# Tuning an antibody Fv against a DUF1059 domain

The surface this antibody covered on a DUF1059 domain-containing protein from Dehalococcoidia ran along a helix, through the following loop and into the next helix. It offered histidines and glutamates first, then a lysine, a threonine and several nonpolar side chains. All structures and binding outcomes here were computed, not measured.

Target sequence: MASFKCSDIGMKCGFEVKDDNEKELLHLIGHHAEETHGMKTIPADTMEKINKAIKPPVKDMPSVSHTHEKHDHH

Starting Fv: VH: QVQLQQPGAELVKPGASVKMSCKASGYTFTSHWMTWVKQRPGQGLEWIGDILPKSGVKNYNEKFKSKATLTVDTSSSTAYMQLRSLTSEDSAVYYCARLLFSIFPTEPEEDYWGQGTSVTVSS VL: DIVLTQSPVSLAVSLGQRATISCRASESILSAGGDELYWYQQKPGQAPKLLIYRASNLASGIPARFSGSGSRTDFTLTIHPVEADDVATYYCQQGYDQPVTFGGGTKLEIK

In silico complex, binder last:
């Protein structure tokens, strides 16, 4: 699962979130920023910190799913 | 269809308070910021503040922090702004608006404004 | 506070010609999602209407003769060709930092 903590970017917030889908993880981070911090935008340097702090998604399926896996075989 | 309904006019005396409404329809009221903007006659636009109904979190322009109070009633999908200690400087049109915000794209990409409430402060 | 300076304060343009309106921010307004610069049109007695979001994107339902360009601190609204319906005041607005601020406005007239 991909994961994020506010503390990993130097904020004193205890927010932590995990999701298998990185797009959904960023969506959850955005909702937290709005609802808790009153933010309507994220500065570019803050987004860079967020992206660096996101631990990569780890799926059960290997990342080496090759071209012979082009169908949704799995 | 999104609509923001505001009363057209309020006539008030100096020193009094006024509480004006902005009734929203046609969208999920709790999920979008509601913004308040002041425009004095023949002048530009000033941001007063905004409120996110879902959480109740508010932002104020420091200039208006002692003047305006933003609230919501989620059961009626209505946002309110109260202005206190009215003076002639408060005579203006006040808009509520659902502006486009940047963290997540909102589709369709458009804003929605009330017609504005004209507040006249007269002695 | 981020100050937005619009120029010119007013301009008169012949029908069919190009109108160019400038907005300069006192500091960069580039966010993760792009430049947080918005252009509005306001006609007398009406609320503002969004034309351009995030510097260069046409809002829903807005004619393609409106376009926006620029980045970071320097932004431009272009109207080409200008039509009679375009007589209005135009405002830029930044959504990057609080307080949210607007430019002083540019009044467009037909010459």
């Amino acid at each position: 699962m991909a994961s994020f903590k506010c503390s990993d970017i130097g904020m004193k917030c205890g927010f932590e979130v995990k999701d298998d889908n990185e797009k959904e993880l960023l969506h959850l981070i955005g909702h937290h920023a709005e609802e808790t911090h009153g933010m309507k935008t994220i500065p570019a340097d803050t987004m860079e910190k967020i992206n660096k702090a996101i631990k990569p998604p780890v799926k059960d399926m290997p990342s080496v799913s090759h071209t012979h896996e082009k169908h949704d075989h799995h | 269809q999104v609509q923001l309904q505001q009363p057209g006019a309020e006539l008030v005396k100096p020193g009094a308070s006024v509480k004006m409404s902005c009734k929203a329809s046609g969208y999920t009221f709790t999920s979008h910021w509601m913004t308040w903007v002041k425009q004095r006659p023949g002048q530009g636009l000033e941001w007063i503040g905004d409120i996110l109904p879902k959480s109740g979190v508010k932002n104020y322009n420091e200039k208006f922090k002692s003047k305006a109070t933003l609230t919501v009633d989620t059961s009626s999908s209505t946002a309110y702004m109260q202005l206190r200690s009215l003076t002639s400087e408060d005579s203006a049109v006040y808009y509520c608006a659902r502006l486009l915000f940047s963290i997540f794209p909102t589709e369709p990409e458009e804003d929605y404004w009330g017609q504005g409430t004209s507040v006249t402060v007269s002695s | 506070d981020i100050v937005l300076t619009q120029s010119p304060v007013s301009l008169a343009v012949s029908l069919g010609q190009r109108a160019t309106i400038s907005c300069r921010a006192s500091e960069s307004i580039l966010s993760a999602g792009g430049d947080e610069l918005y252009w509005y049109q306001q006609k007398p007695g009406q609320a503002p209407k969004l034309l351009i979001y995030r510097a260069s994107n046409l809002a829903s339902g807005i004619p393609a003769r409106f376009s926006g360009s620029g980045s970071r601190t320097d932004f431009t609204l272009t109207i080409h060709p200008v039509e009679a319906d375009d007589v209005a005041t135009y405002y830029c607005q930044q959504g990057y930092d609080q307080p949210v601020t607007f430019g002083g406005g540019t009044k467009l007239e037909i010459k």

HC and LC denote the antibody's heavy and light chains, each numbered sequentially. A script chose the substitutions, and each candidate was built on and compared with the baseline, the best design so far.

## 1. HC p.Val57Lys + HC p.Phe104His + LC p.Tyr96Ser

HC Val57 rested against target Gly38, HC Phe104 against target His27, Gly30 and His31, and LC Tyr96 against target Pro43. With all three substituted, the predicted complex was about as tight, so the baseline stayed.

HC Lys57 hydrogen-bonded to the backbone of target Thr36, and HC His104 to target Glu34. LC Ser96 only grazed the target, and HC Ile103 lost contact with target Thr41. Polar gains may have offset lost packing.

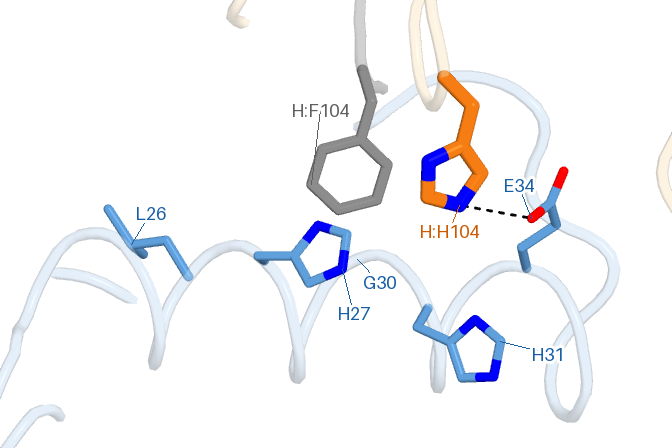
HC p.Phe104His (old side chain gray, new orange) beside target His27, Gly30, His31 and Glu34 (blue). Throughout, dashed lines are the polar contacts of just the one model drawn; the text counts only contacts that most of the models share.

## 2. HC p.Ser55Asp

HC Ser55 touched target Glu35 and hydrogen-bonded to its backbone. The variant was expected to bind more weakly than the baseline and was dropped.

It had no reliable pose. Aspartate cannot donate serine's hydrogen bond, and its charge probably repelled the glutamate.

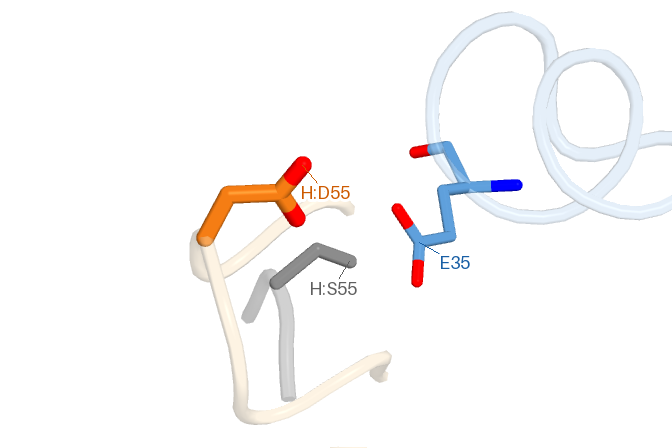
HC p.Ser55Asp beside target Glu35.

## 3. LC p.Ala32Gln

LC Ala32 touched target Met47 and shared a backbone hydrogen bond with target Ile42. The computed verdict was a roughly equivalent binder, which was not kept.

LC Gln32 still touched Met47 but lost the backbone bond. A new bond from LC Tyr96 to the backbone of target Ala44 may have compensated.

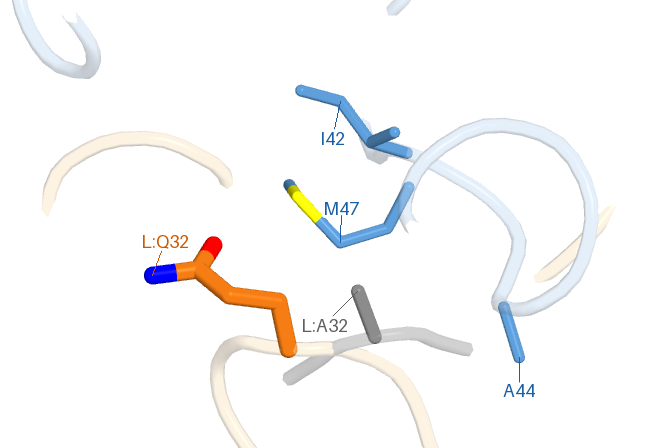
LC p.Ala32Gln beside target Ile42, Ala44 and Met47.

## 4. LC p.Ser31Tyr

LC Ser31 hydrogen-bonded to target Thr41. Per the model, tyrosine probably impaired recognition, and the baseline stood.

The variant could not be placed with confidence. The ring was plausibly too large to fit against the target loop.

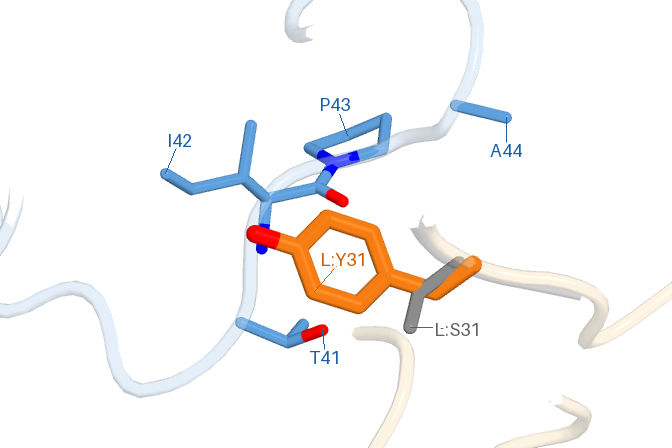
LC p.Ser31Tyr laid onto the baseline pose, with target Thr41, Ile42, Pro43 and Ala44.

## 5. HC p.Lys54Val

HC Lys54 lay against target Glu35 and formed a salt bridge with it. When valine was introduced, the predicted complex was weaker, so lysine stayed.

No dependable pose emerged. Short and uncharged, valine presumably left the glutamate without a partner.

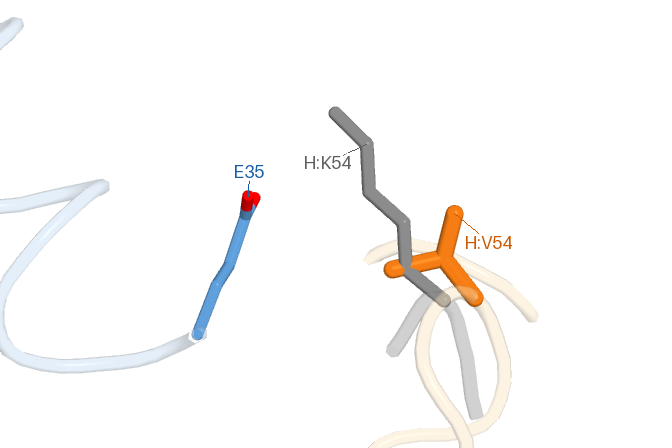
HC p.Lys54Val laid onto the baseline pose, with target Glu35.

## 6. HC p.Trp33Phe + LC p.Gly95Ala + LC p.Asp97Gly

HC Trp33 contacted target Glu34, Gly38 and Lys40. LC Gly95 brushed target Thr41, and LC Asp97 had no consistent partner. The variant was expected to bind more strongly and became the baseline.

HC Phe33 kept the same partners, and LC Gly97 still had none. The backbone of LC Ala95 hydrogen-bonded to Thr41, while LC Ser31 and LC Glu36 lost their bonds to it. This rearrangement may have helped, but no single substitution could be credited.

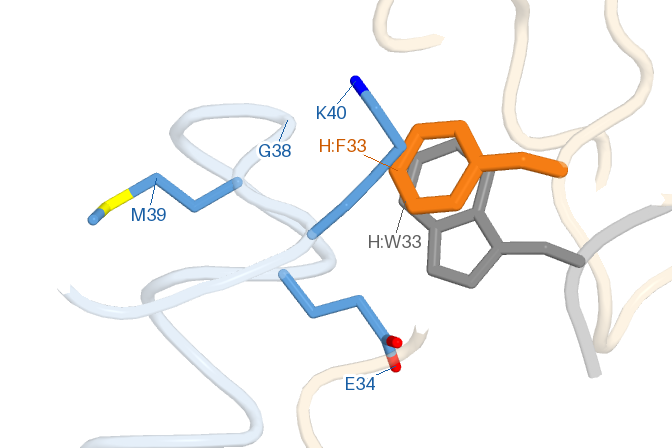
HC p.Trp33Phe beside target Glu34, Gly38, Met39 and Lys40.

## 7. LC p.Leu30Phe

LC Leu30 only skimmed target Ala44. The predicted verdict was a comparable binder, and leucine remained.

LC Phe30 settled against Ala44, but an alanine probably offered the ring too little surface to matter.

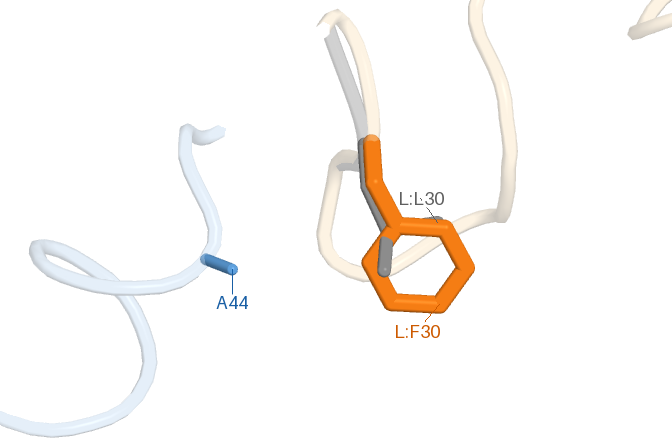
LC p.Leu30Phe beside target Ala44.

## 8. HC p.Phe33Tyr

HC Phe33 sat against target Glu34, Gly38 and Lys40. Per the model, tyrosine severely impaired recognition, and it was discarded.

The pose was uncertain. Since the larger tryptophan had fitted here, bulk alone was an unlikely cause. The hydroxyl at the ring's tip may have clashed or been buried without a partner.

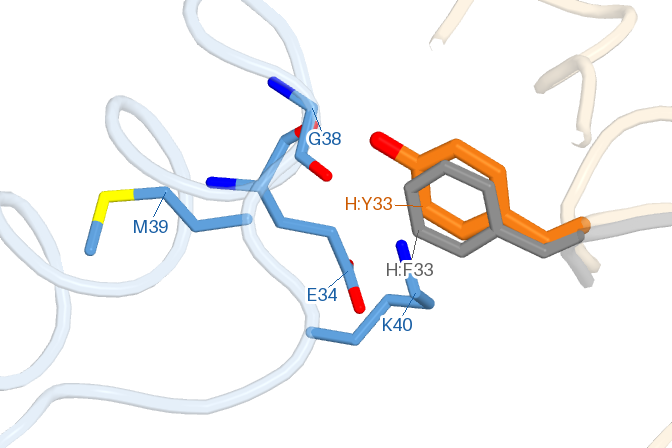
HC p.Phe33Tyr laid onto the baseline pose, with target Glu34, Gly38, Met39 and Lys40.

## 9. LC p.Tyr96Leu

LC Tyr96 leaned on target Pro43, and its backbone hydrogen-bonded to target Thr41. With leucine, the modelled complex was tighter, making this the new baseline.

LC Leu96 kept the proline contact but not the bond. LC Leu30 gained packing and a backbone hydrogen bond with target Ala44, and HC Val57 reached target Glu35. A smaller but still hydrophobic side chain may have let the Fv settle closer.

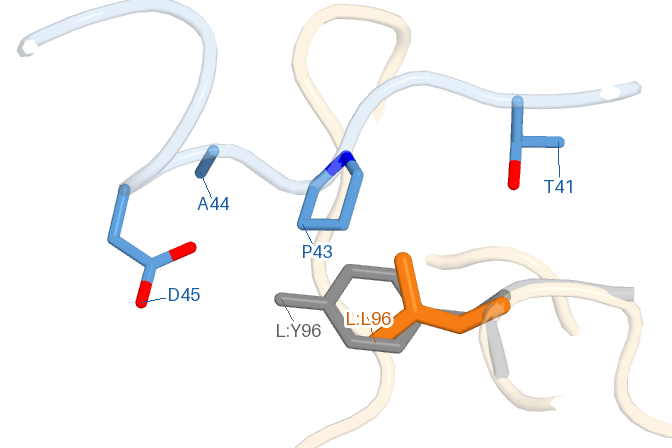
LC p.Tyr96Leu beside target Thr41, Pro43, Ala44 and Asp45.

## 10. HC p.Ile103Phe + LC p.Ser31Asp + LC p.Ala32Pro

HC Ile103 nestled among target Ala33, Glu34 and Met39 through Ile42, bonding backbone to backbone with Lys40. LC Ser31 grazed target Thr41 through Ala44, while LC Ala32 touched target Met47 and bonded to the Ile42 backbone. The variant was expected to bind far more weakly and was rejected.

It gave no trustworthy pose. Phenylalanine may have crowded its niche, aspartate added charge, and proline lacks a backbone NH to donate, but their effects could not be separated.

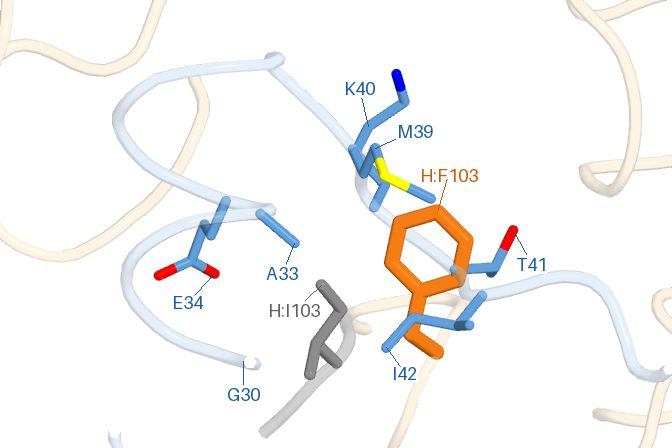
HC p.Ile103Phe laid onto the baseline pose, with target Ala33, Glu34 and Met39 through Ile42.

## 11. LC p.Ser31Thr

LC Ser31 lightly touched target Thr41 through Ala44. The computed verdict on threonine was an impaired binder, so serine stayed.

LC Thr31 brushed only target Ile42. LC Leu30 lost its hold on target Ala44, and HC Val57 its contact with target Glu35. Even an extra methyl group seemed enough to nudge the partners apart.

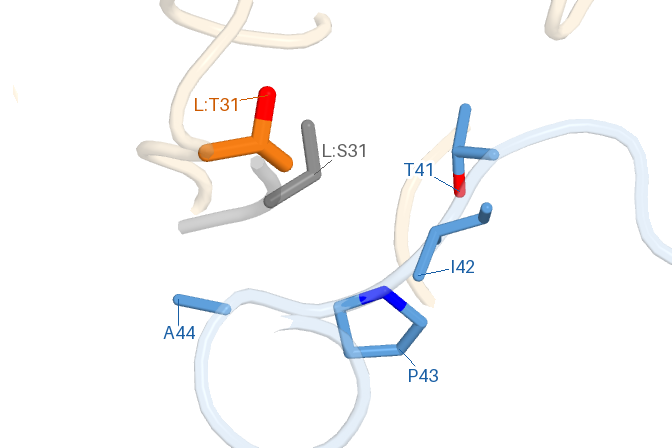
LC p.Ser31Thr beside target Thr41, Ile42, Pro43 and Ala44.

## 12. HC p.Ser55Tyr + LC p.Leu30Met + LC p.Glu36Tyr

HC Ser55 and LC Leu30 touched and hydrogen-bonded to target Glu35 and Ala44, respectively, and LC Glu36 lay against target Thr41. Per the model, the combination greatly impaired recognition, and the baseline held.

No convincing pose was found. The tyrosines may have crowded the interface, though none of the substitutions was tested alone.

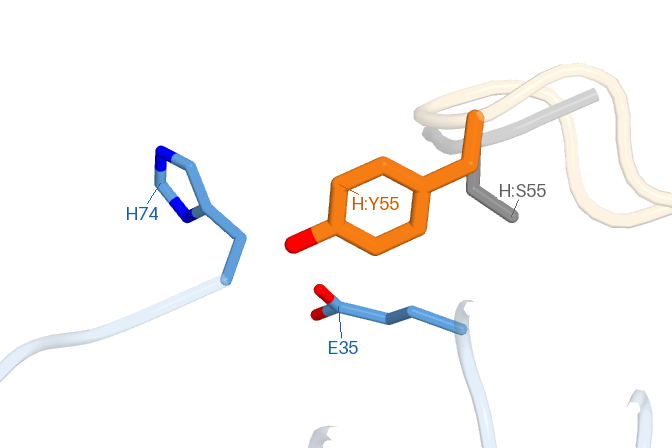
HC p.Ser55Tyr laid onto the baseline pose, with target Glu35 and His74.

## 13. HC p.Ile103Leu

HC Ile103 occupied the niche between target Ala33, Glu34 and Met39 through Ile42. When leucine was introduced, the predicted complex was about as tight, and isoleucine was retained.

HC Leu103 preserved those contacts and the backbone bond to target Lys40. It also reached target Gly30, while HC Phe104 gained target Glu34. The niche apparently accepted either isomer.

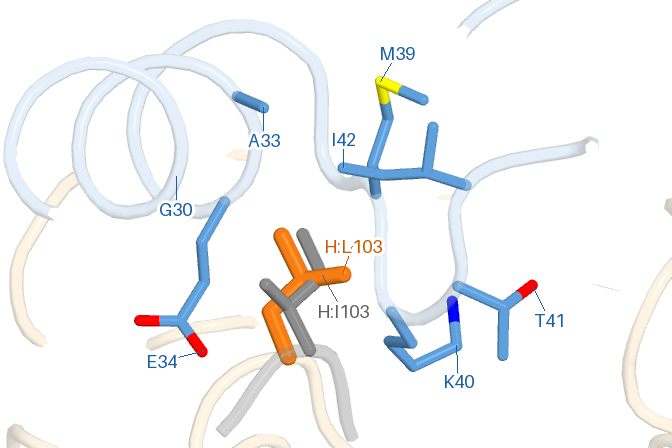
HC p.Ile103Leu beside target Gly30, Ala33, Glu34 and Met39 through Ile42.

## 14. LC p.Ser31Arg

LC Ser31 made only glancing contact with target Thr41 through Ala44. The arginine variant was expected to bind much more weakly and was set aside.

Its placement was unreliable. Together with tyrosine and threonine, arginine suggested that there was little room here for anything larger than serine.

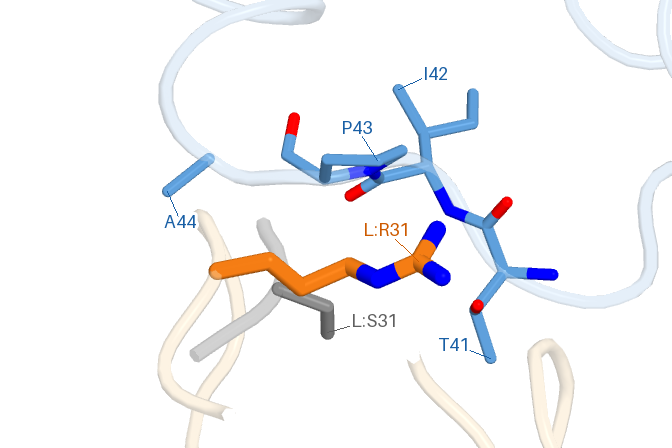
LC p.Ser31Arg laid onto the baseline pose, with target Thr41, Ile42, Pro43 and Ala44.

## 15. LC p.Pro99Thr

LC Pro99, in CDR-L3, had no lasting contact with the target. The predicted verdict was a greatly improved binder, which became the baseline.

LC Thr99 itself only brushed target Lys40, but LC Gly97 gained backbone hydrogen bonds with target Lys40 and Thr41. HC Ile103 traded packing against Lys40 for target Gly30. Removing proline's constraint probably freed CDR-L3 to pair with the target's backbone.

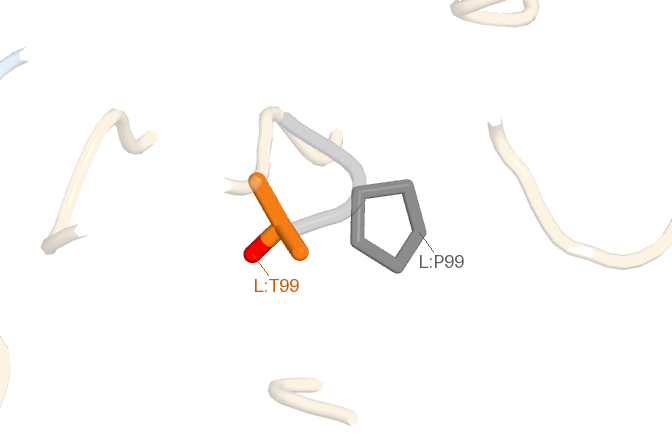
LC p.Pro99Thr, with no target residue close enough to be drawn.

## 16. HC p.Phe33Trp

HC Phe33 contacted target Glu34, Gly38, Met39 and Lys40. Per the model, restoring tryptophan probably left recognition intact, and phenylalanine stayed.

HC Trp33 hydrogen-bonded to Glu34 but lost Met39. HC Ile103 regained packing against Lys40, LC Val100 lost it, and LC Gly97 lost its backbone-to-backbone bond with target Thr41. The tie hinted that candidate 6 owed its gain to the LC substitutions, although the background had since changed.

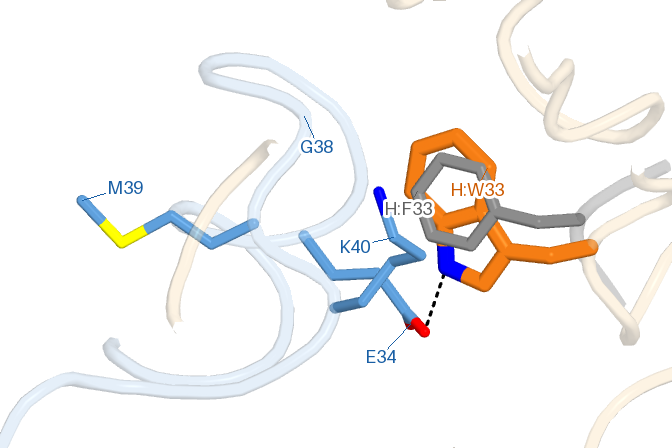
HC p.Phe33Trp beside target Glu34, Gly38, Met39 and Lys40.

## What this target wants

The best design was candidate 15, carrying HC p.Trp33Phe + LC p.Gly95Ala + LC p.Tyr96Leu + LC p.Asp97Gly + LC p.Pro99Thr. It was predicted to bind far better than the starting Fv, with moderate confidence in its interface.

Final Fv: VH: QVQLQQPGAELVKPGASVKMSCKASGYTFTSHFMTWVKQRPGQGLEWIGDILPKSGVKNYNEKFKSKATLTVDTSSSTAYMQLRSLTSEDSAVYYCARLLFSIFPTEPEEDYWGQGTSVTVSS VL: DIVLTQSPVSLAVSLGQRATISCRASESILSAGGDELYWYQQKPGQAPKLLIYRASNLASGIPARFSGSGSRTDFTLTIHPVEADDVATYYCQQALGQTVTFGGGTKLEIK

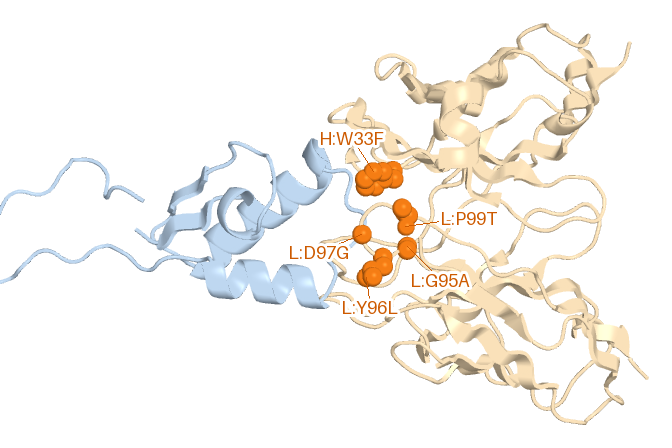
The final complex, with the target pale blue, the binder pale orange and side chains that differ from the start as orange spheres.

On the HC, the predictions favored Lys54 and a small hydrogen-bond donor, Ser55, facing target Glu35. They favored phenylalanine or tryptophan at HC 33, and isoleucine or leucine at HC 103, between the target's helix and loop. HC Asp50, never varied, formed a salt bridge with target Lys40, while HC Phe104 covered the helix near target His31.

On the LC, they favored backbone pairing with target Lys40 through Ala44, supported by a small Ser31, leucine at 96 against target Pro43, and threonine in place of proline at 99. They argued against tyrosine at HC 33, losing the positive charge at HC 54, aspartate at HC 55 and added bulk at LC 31.